# Minibinder design review: an RNA-binding protein from the Bacteroidota/Chlorobiota group

The target was an RNA-binding protein from the Bacteroidota/Chlorobiota group.

Target sequence: MIHYIIDGNNLIGKITSLNSLPDKQMARHKLSLMLERYFQKKKVKVSLHFDGFENEPIKVSGIKIHYSQNRSADEVIKKEIETINNRNSVYVISSDIEIISFAKVCGCKVLKSEEFYKLTINQNKQEEEKPSNFDTDEFKRLFGIE

Starting binder: SSELYAALKKRGPKALELFKKYIPSFLFLYPNLSDKTIERWVEQVLILKEKEPESFKKFRKKLFEYTGMELDEDATADDIRDRFTIIRDVLSQ

Co-folded model of the target and the binder:
């Protein structure tokens, strides 16, 4: 099974509409919803990493959210990579050069955050033209009613 | 539409700024809001109205919170579609 390990704060930093938000929790929530939609119907494992502590719970399907708490997200990402045996099936999403270098040495595949974001834009354009079915729980999460 | 924009300006210039800054995640994911997407959202709201009335009440509260637009408990598909269409029109301005 393919496993995506996502540097959430780095990715937010490459998305102008999220990085410009004054509320960092809102940026986390919007990114999480974007990733939930992007990975819908993709049979993959997804780990999403944020710096700091969990403030408000983010409820998404198919994504495991990690908070670094007293550590950096970089340290937690590196440790997750080290626990994985089948690293050639891992995609690390980050433009942080230290994370990129570590991931490559460990045998992971890497996709820069801005390149990954372009893929999400392309999928969003396709969804706007031929929208897939929503389930009711996904709709409720989208509109902030669960 | 000019109605939502006028309503936001009437509530104060900060309300218009908050709308544009905190507009729900659905506009981040669906910036162009196709007619097909709007129809699927209308269908989902109607499912809530029929089968999950507490969730429909929460949807109505969030719609008002985000946009200042009210939606009645007995709202029709046309009422709901109109609300999403107004949001799209304002964002295309």
């Amino acid at each position: 099974m393919i496993h995506y390990i996502i540097d959430g704060n780095n990715l937010i930093g490459k998305i102008t509409s999220l990085n410009s938000l004054p509320d960092k929790q809102m940026a986390r929530h919007k990114l999480s919803l974007m990733l939930e939609r992007y990975f819908q119907k993709k049979k993959v494992k997804v780990s999403l990493h944020f710096d700091g502590f969990e403030n408000e719970p983010i409820k998404v399907s198919g994504i495991k959210i990690h908070y670094s708490q007293n550590r950096s997200a970089d340290e937690v990402i590196k440790k997750e990579i080290e626990t994985i045996n089948n690293r050639n099936s891992v995609y690390v999403i980050s433009s942080d050069i230290e994370i990129i270098s570590f991931a490559k040495v460990c045998g992971c595949k890497v996709l820069k955050s801005e390149e990954f974001y372009k893929l999400t834009i392309n999928q969003n354009k396709q969804e706007e033209e031929k929208p897939s079915n929503f389930d009711t729980d996904e709709f409720k999460r989208l509109f902030g009613i669960e | 539409s000019s109605e939502l924009y006028a309503a936001l300006k009437k509530r104060g210039p900060k309300a218009l700024e908050l709308f544009k800054k905190y507009i729900p995640s659905f506009l981040f994911l669906y910036p162009n809001l196709s007619d097909k997407t709007i129809e699927r959202w209308v269908e989902q709201v109607l499912i809530l109205k029929e089968k999950e009335p507490e969730s429909f009440k929460k949807f109505r509260k969030k719609l008002f919170e985000y946009t200042g637009m009210e939606l009645d408990e007995d709202a029709t598909a046309d009422d709901i579609r109109d609300r999403f269409t107004i949001i799209r029109d304002v964002l295309s301005q």

All structures and binding effects described here came from computation, and none was measured.

## Round 1: F to L at position 26, F to Y at position 28

In the binder's second helix, F26 rested on target L142 and F143, while F28, in the following loop, met target I15, L18, K30 and M34. The pair ranked about level with the starting design, which remained the incumbent. The variant could not be placed reliably, leaving its contacts unknown.

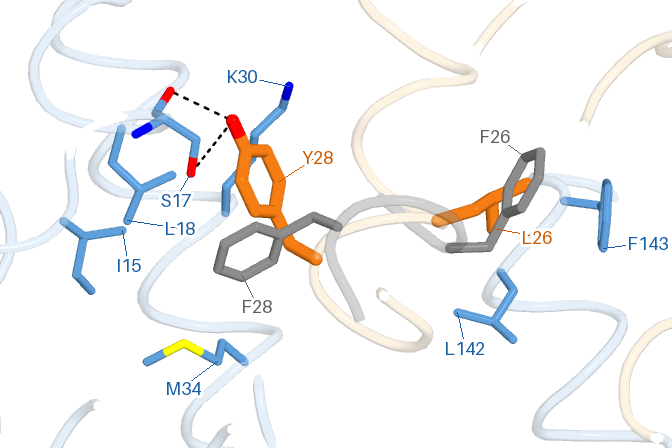
The swaps at positions 26 and 28 (old side chains gray, new ones orange) are shown with target L18, M34, L142 and F143 (blue). In every panel, a dashed line is a polar contact in that particular model; some don't hold up in repeat predictions, and the text doesn't count them.

## Round 2: P to K at position 24, F to I at position 28

Binder P24, in helix 2, had no steady partner, and F28 lay on the largely nonpolar patch around target L18 and M34. The swaps brought a predicted gain and were kept. I28 met target L18, K30, M34 and Y117, and its backbone hydrogen-bonded to target N124; K24 only grazed target S17. Isoleucine may have fitted better, or removing proline may have steadied the helix.

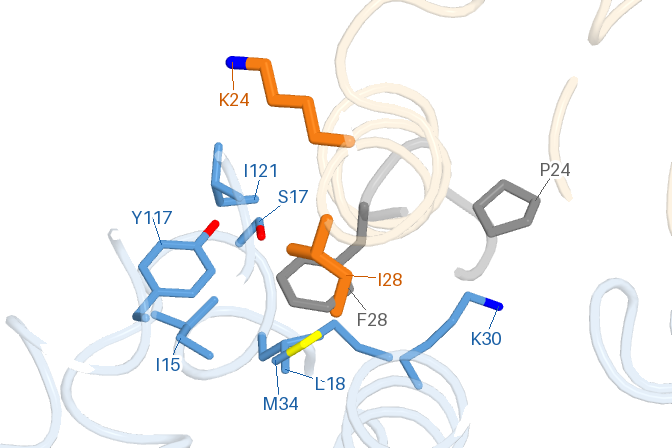
F to I at position 28 and P to K at position 24 appear with target S17, L18, M34 and Y117.

## Round 3: S to A at position 25, L to P at position 29, I to L at position 87, L to Q at position 91

Binder S25, in helix 2, touched target K30, and loop residue L29 lay against target L33, M34 and R37. I87 and L91, in binder helix 5, made no lasting contact. This variant ranked far higher and became the incumbent.

A25 now sat on target S17 and L21. P29 retained target L33 and M34 and a backbone hydrogen bond to R37, adding another to target N124. The helix 5 positions still lacked steady partners. Alanine favors helices and proline stiffens loops, so the segment may have been better preorganized, though no swap was isolated.

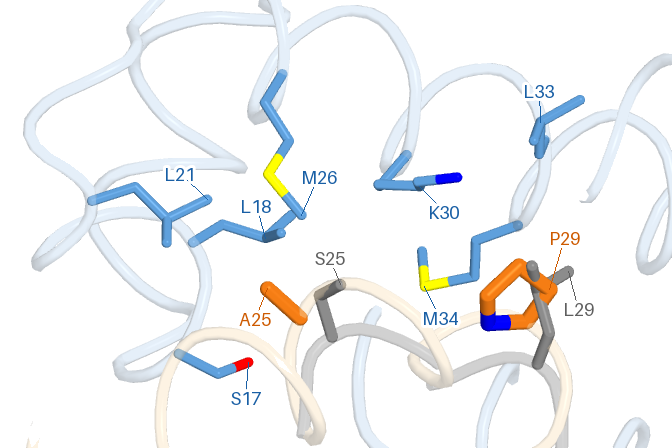
L to P at position 29 and S to A at position 25 are drawn with target S17, L21, L33 and M34.

## Round 4: R to F at position 40

R40, in binder helix 3, only brushed target E128, K130, P131 and F134. Phenylalanine was predicted to be helpful and was carried forward. It settled against target P131, D135 and T136, while binder Y30 gained hydrogen bonds to target R37 and E138. A flat ring probably gave this stretch a firmer surface than flexible arginine had, although binder W41 and Q44 lost target F134.

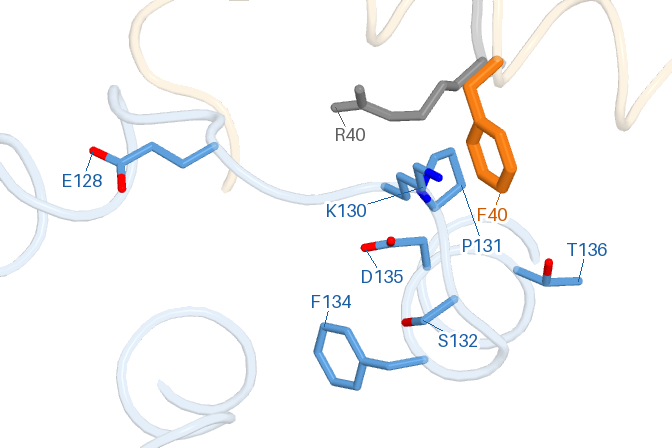
R to F at position 40 is shown with target P131, F134, D135 and T136.

## Round 5: A to S at position 25

Binder A25 lay against target S17 and L21. Restoring serine caused a large predicted loss, so alanine stayed. No dependable pose emerged, but a hydroxyl may have suited the target leucine less well than a plain methyl, or weakened the helix.

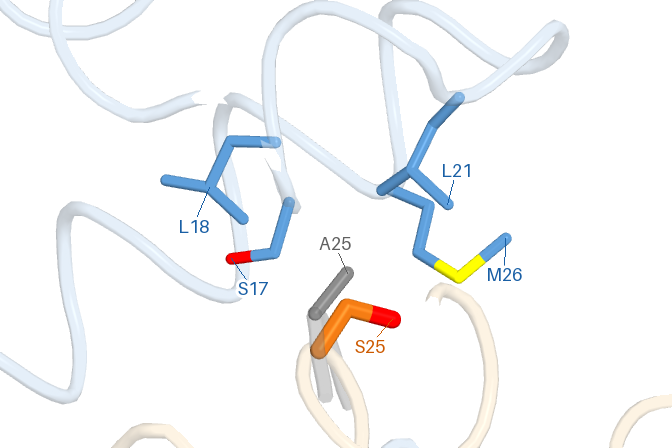
A to S at position 25 appears beside target S17, L18, L21 and M26.

## Round 6: E to K at position 3

E3, in binder helix 1, had no regular contact with the target. The charge reversal ranked far lower and was dropped. The variant's placement was uncertain, and the contacts offered no explanation.

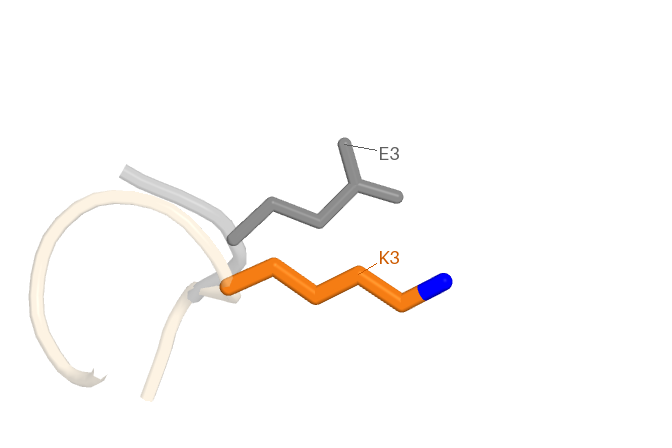
E to K at position 3 is overlaid on the earlier pose, with no target residue near enough to draw.

## Round 7: F to L at position 26, E to D at position 52

Binder F26 leaned on target K30, L142 and F143, while loop residue E52 skimmed target K140. A predicted gain made this pair part of the incumbent.

L26 only grazed target M26, K30 and L142, and D52 had no steady partner. Nearby, binder I28 exchanged target Y117 for L18, and binder P29 gained packing against target R37. The smaller leucine may have let the loop settle, but it was never tested alone and had brought no gain in round 1's pairing.

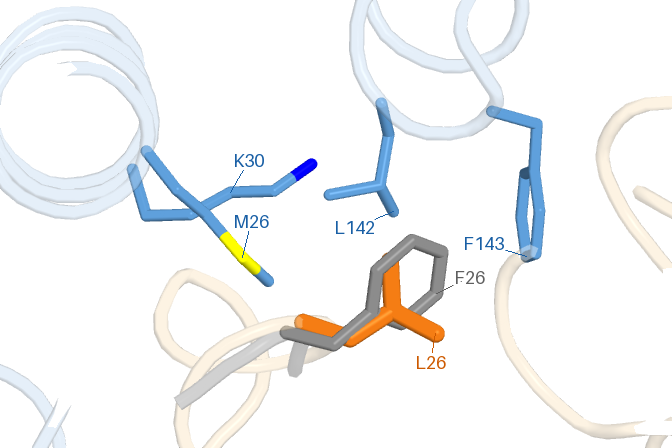
F to L at position 26 is drawn with target M26, K30, L142 and F143.

## Round 8: K to L at position 20, A to S at position 25, L to F at position 26, I to V at position 28

In binder helix 2, K20 had no steady partner, A25 met target S17 and L21, and L26 made only glancing contacts. Binder I28 touched target L18, K30 and M34. The combination ranked lower, and the incumbent stood.

The pose shifted: S25 hydrogen-bonded to target K30, F26 regained target F143, and L20 remained unengaged. However, V28 lost target K30, and binder P29 lost target M34 and R37. The loop's losses plausibly outweighed the helix's new contacts.

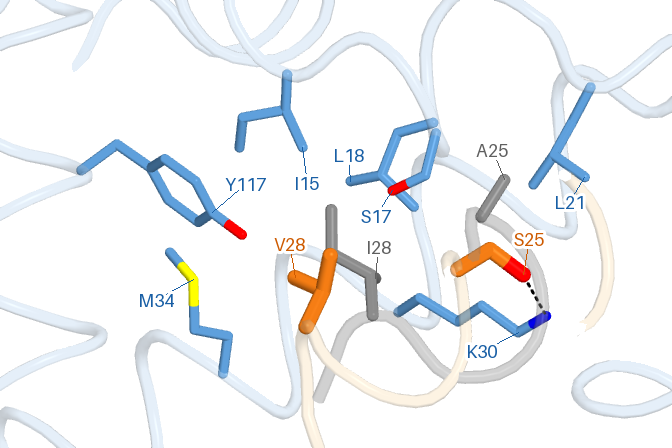
I to V at position 28 and A to S at position 25 appear with target L18, L21, K30 and M34.

## Round 9: I to Q at position 28, Y to E at position 30, P to V at position 31, F to N at position 40

In the binder loop, I28 covered target L18, K30 and M34, Y30 hydrogen-bonded to target R37 and E138, and P31 met target I121, N124 and K125. Binder F40 rested on target P131, D135 and T136. The set was predicted to be very harmful and was discarded. It gave no reliable pose, perhaps because polar groups replaced so much hydrophobic surface.

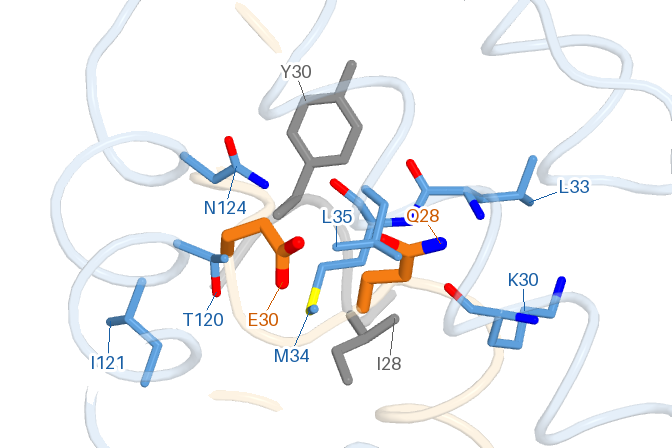
Y to E at position 30 and I to Q at position 28 are overlaid on the earlier pose near target K30, M34 and I121.

## Round 10: Y to F at position 22, P to W at position 29, P to T at position 31, K to Q at position 36

Binder Y22, in helix 2, touched target L21, and K36, in helix 3, hydrogen-bonded to the backbone of target E128 and E129. Binder P29 sat by target M34 and R37, and P31 by target I121. A large predicted loss left the incumbent unchanged. No trustworthy pose resulted; removing both prolines may have loosened the loop, and tryptophan may have crowded it.

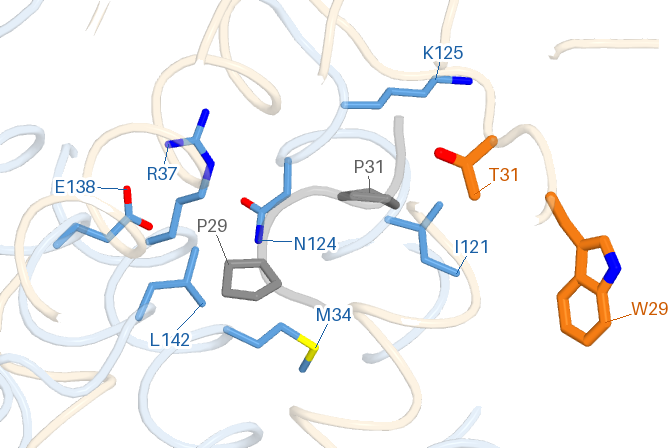
P to W at position 29 and P to T at position 31 are overlaid on the earlier pose near target M34, R37 and N124.

## Round 11: L to F at position 26, I to Q at position 28, P to N at position 29, L to I at position 87

Binder I28 and P29 shared target M34, while L26 brushed target L142 and L87 brushed target F143. The variant ranked far lower and was set aside. Its pose was unresolved, but polar amides seemed a poor match for the target's L18, L33 and M34.

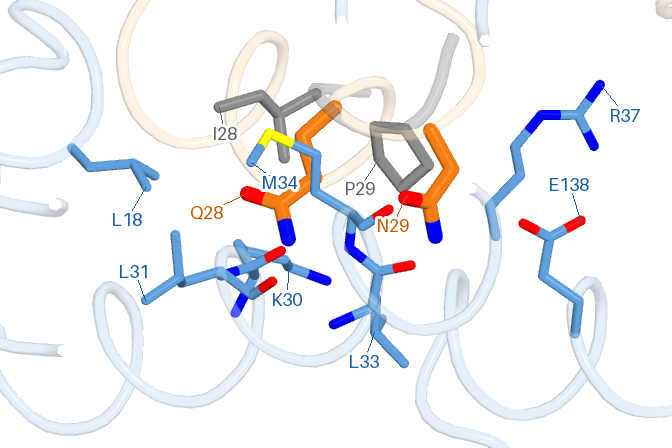
P to N at position 29 and I to Q at position 28 are overlaid on the earlier pose near target L18, L33 and M34.

## Round 12: L to R at position 26, L to Y at position 48

Binder L26 lightly touched target M26, K30 and L142, and L48, in helix 3, skimmed target F139 and I145. The predicted loss was large, and both leucines stayed. Without a reliable pose, repulsion from target K30 and crowding by tyrosine remained only possibilities.

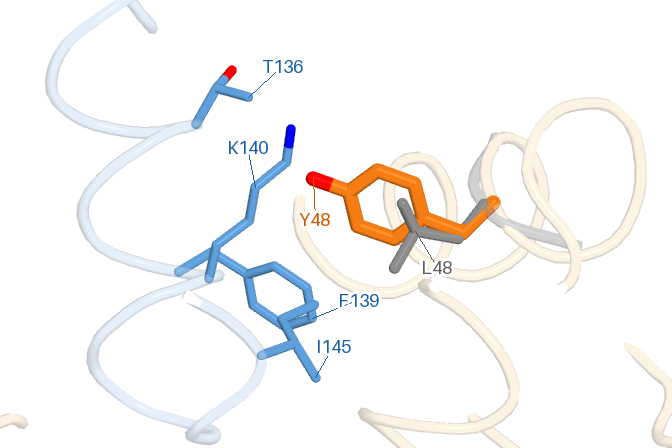
L to Y at position 48 is overlaid on the earlier pose beside target T136, F139, K140 and I145.

## Round 13: K to Y at position 58

K58, in binder helix 4, lay against target I145. Tyrosine ranked far lower and was not kept. The binder adopted a different pose in which Y58 had no steady partner, suggesting that the ring could not substitute for lysine's slender, flexible chain.

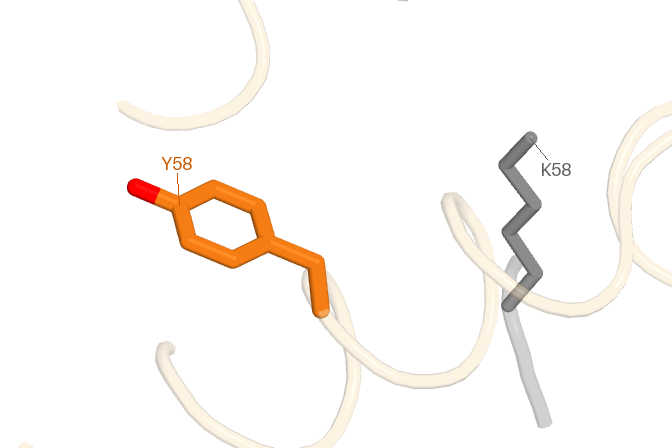
K to Y at position 58 is shown in the new pose, with no target residue within drawing range.

## Round 14: Y to L at position 22, K to E at position 36

Binder Y22 met target L21, and K36 bonded to the backbone of target E128 and E129. Predicted to be very harmful, the swaps were rejected. Neither new residue held a contact, and binder Y30 lost its hydrogen bond to target R37. Glutamate could not donate lysine's hydrogen bonds and may have been repelled by the acidic target loop, though losing tyrosine could also have mattered.

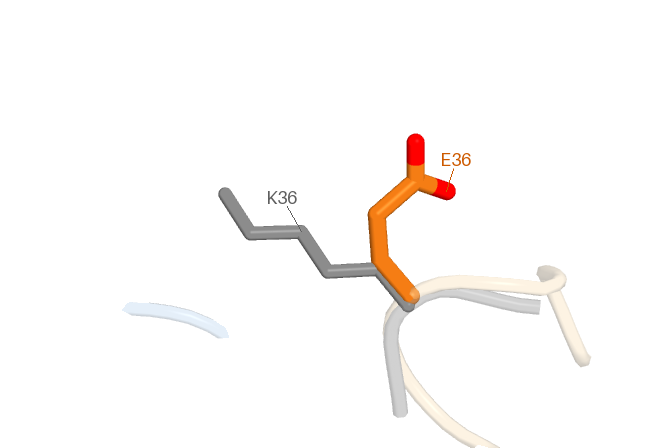
K to E at position 36 appears in the new pose, with no target residue close enough to show.

## Round 15: Y to N at position 30, K to R at position 36, F to R at position 40, K to Y at position 62

Binder Y30 bridged target R37 and E138, K36 held the target's acidic loop, and F40 covered target P131. K62, in binder helix 4, touched target G144. The incumbent stayed, as this set ranked far lower. No clear pose emerged; losing the ring at position 40 probably contributed, given round 4.

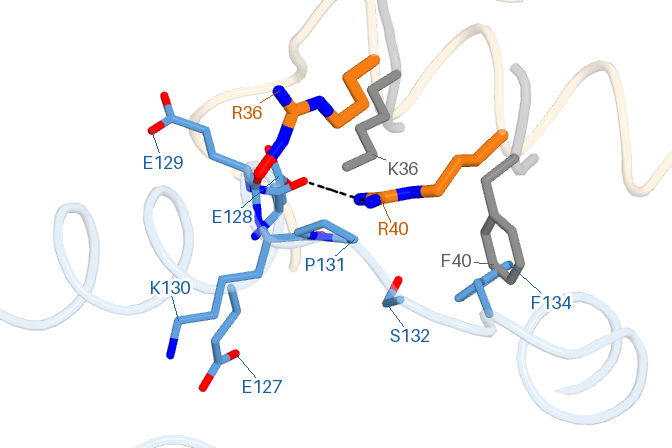
F to R at position 40 and K to R at position 36 are drawn with target E128, E129, P131 and F134.

## Round 16: L to P at position 27

L27, at the end of binder helix 2, scarcely reached target F143. Proline produced a large predicted loss and was not adopted. The complex could not be modelled with confidence; proline, lacking a backbone NH, may have distorted the helix where it entered the binding loop.

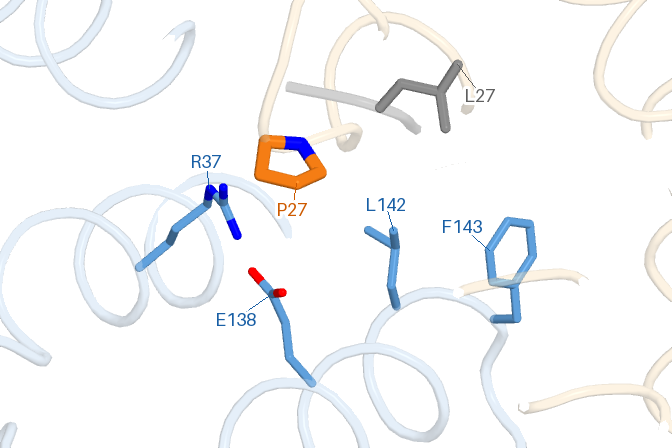
L to P at position 27 is overlaid on the earlier pose near target R37, E138, L142 and F143.

## The swaps carried forward

The best design was the incumbent from round 7, which also carried the swaps of rounds 2, 3 and 4. It ranked far higher than the start, and its interface was predicted with confidence.

Final binder: SSELYAALKKRGPKALELFKKYIKALLIPYPNLSDKTIEFWVEQVLILKEKDPESFKKFRKKLFEYTGMELDEDATADDIRDRFTILRDVQSQ

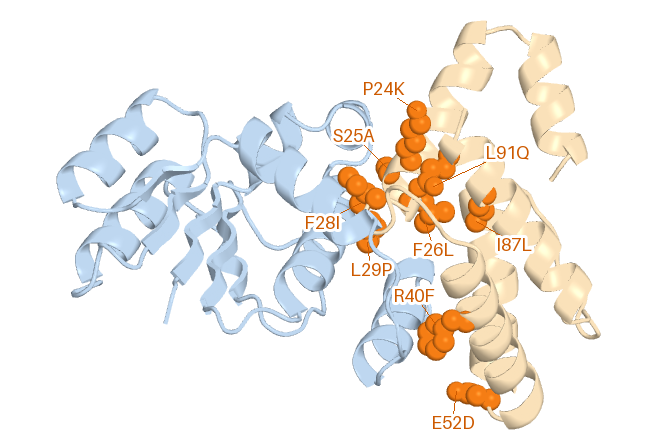
The final complex shows the target in pale blue and the binder in pale orange, with changed side chains as orange spheres.

The predictions favored a stiff, largely nonpolar binder loop: I28 and P29 around target M34, Y30 hydrogen-bonding to target R37 and E138, and P31 against target I121. Ahead of it, they favored small, nonpolar A25 beside Y22 on target L21 and, less certainly, leucine at position 26. Binder K36 supplied a positive hydrogen-bond donor to the acidic target loop, and F40 an aromatic face to target P131. Binder W41, V45, F59, Y66 and F84, never varied, formed a hydrophobic bed for target F139 and F143.

The predictions disfavored serine at binder position 25, proline at 27, tyrosine at 58 and, for unexplained reasons, lysine at 3. On the weaker evidence of combined swaps, they also argued against polar amides at 28 to 30, removing the loop prolines, arginine at 26 and an acid at 36.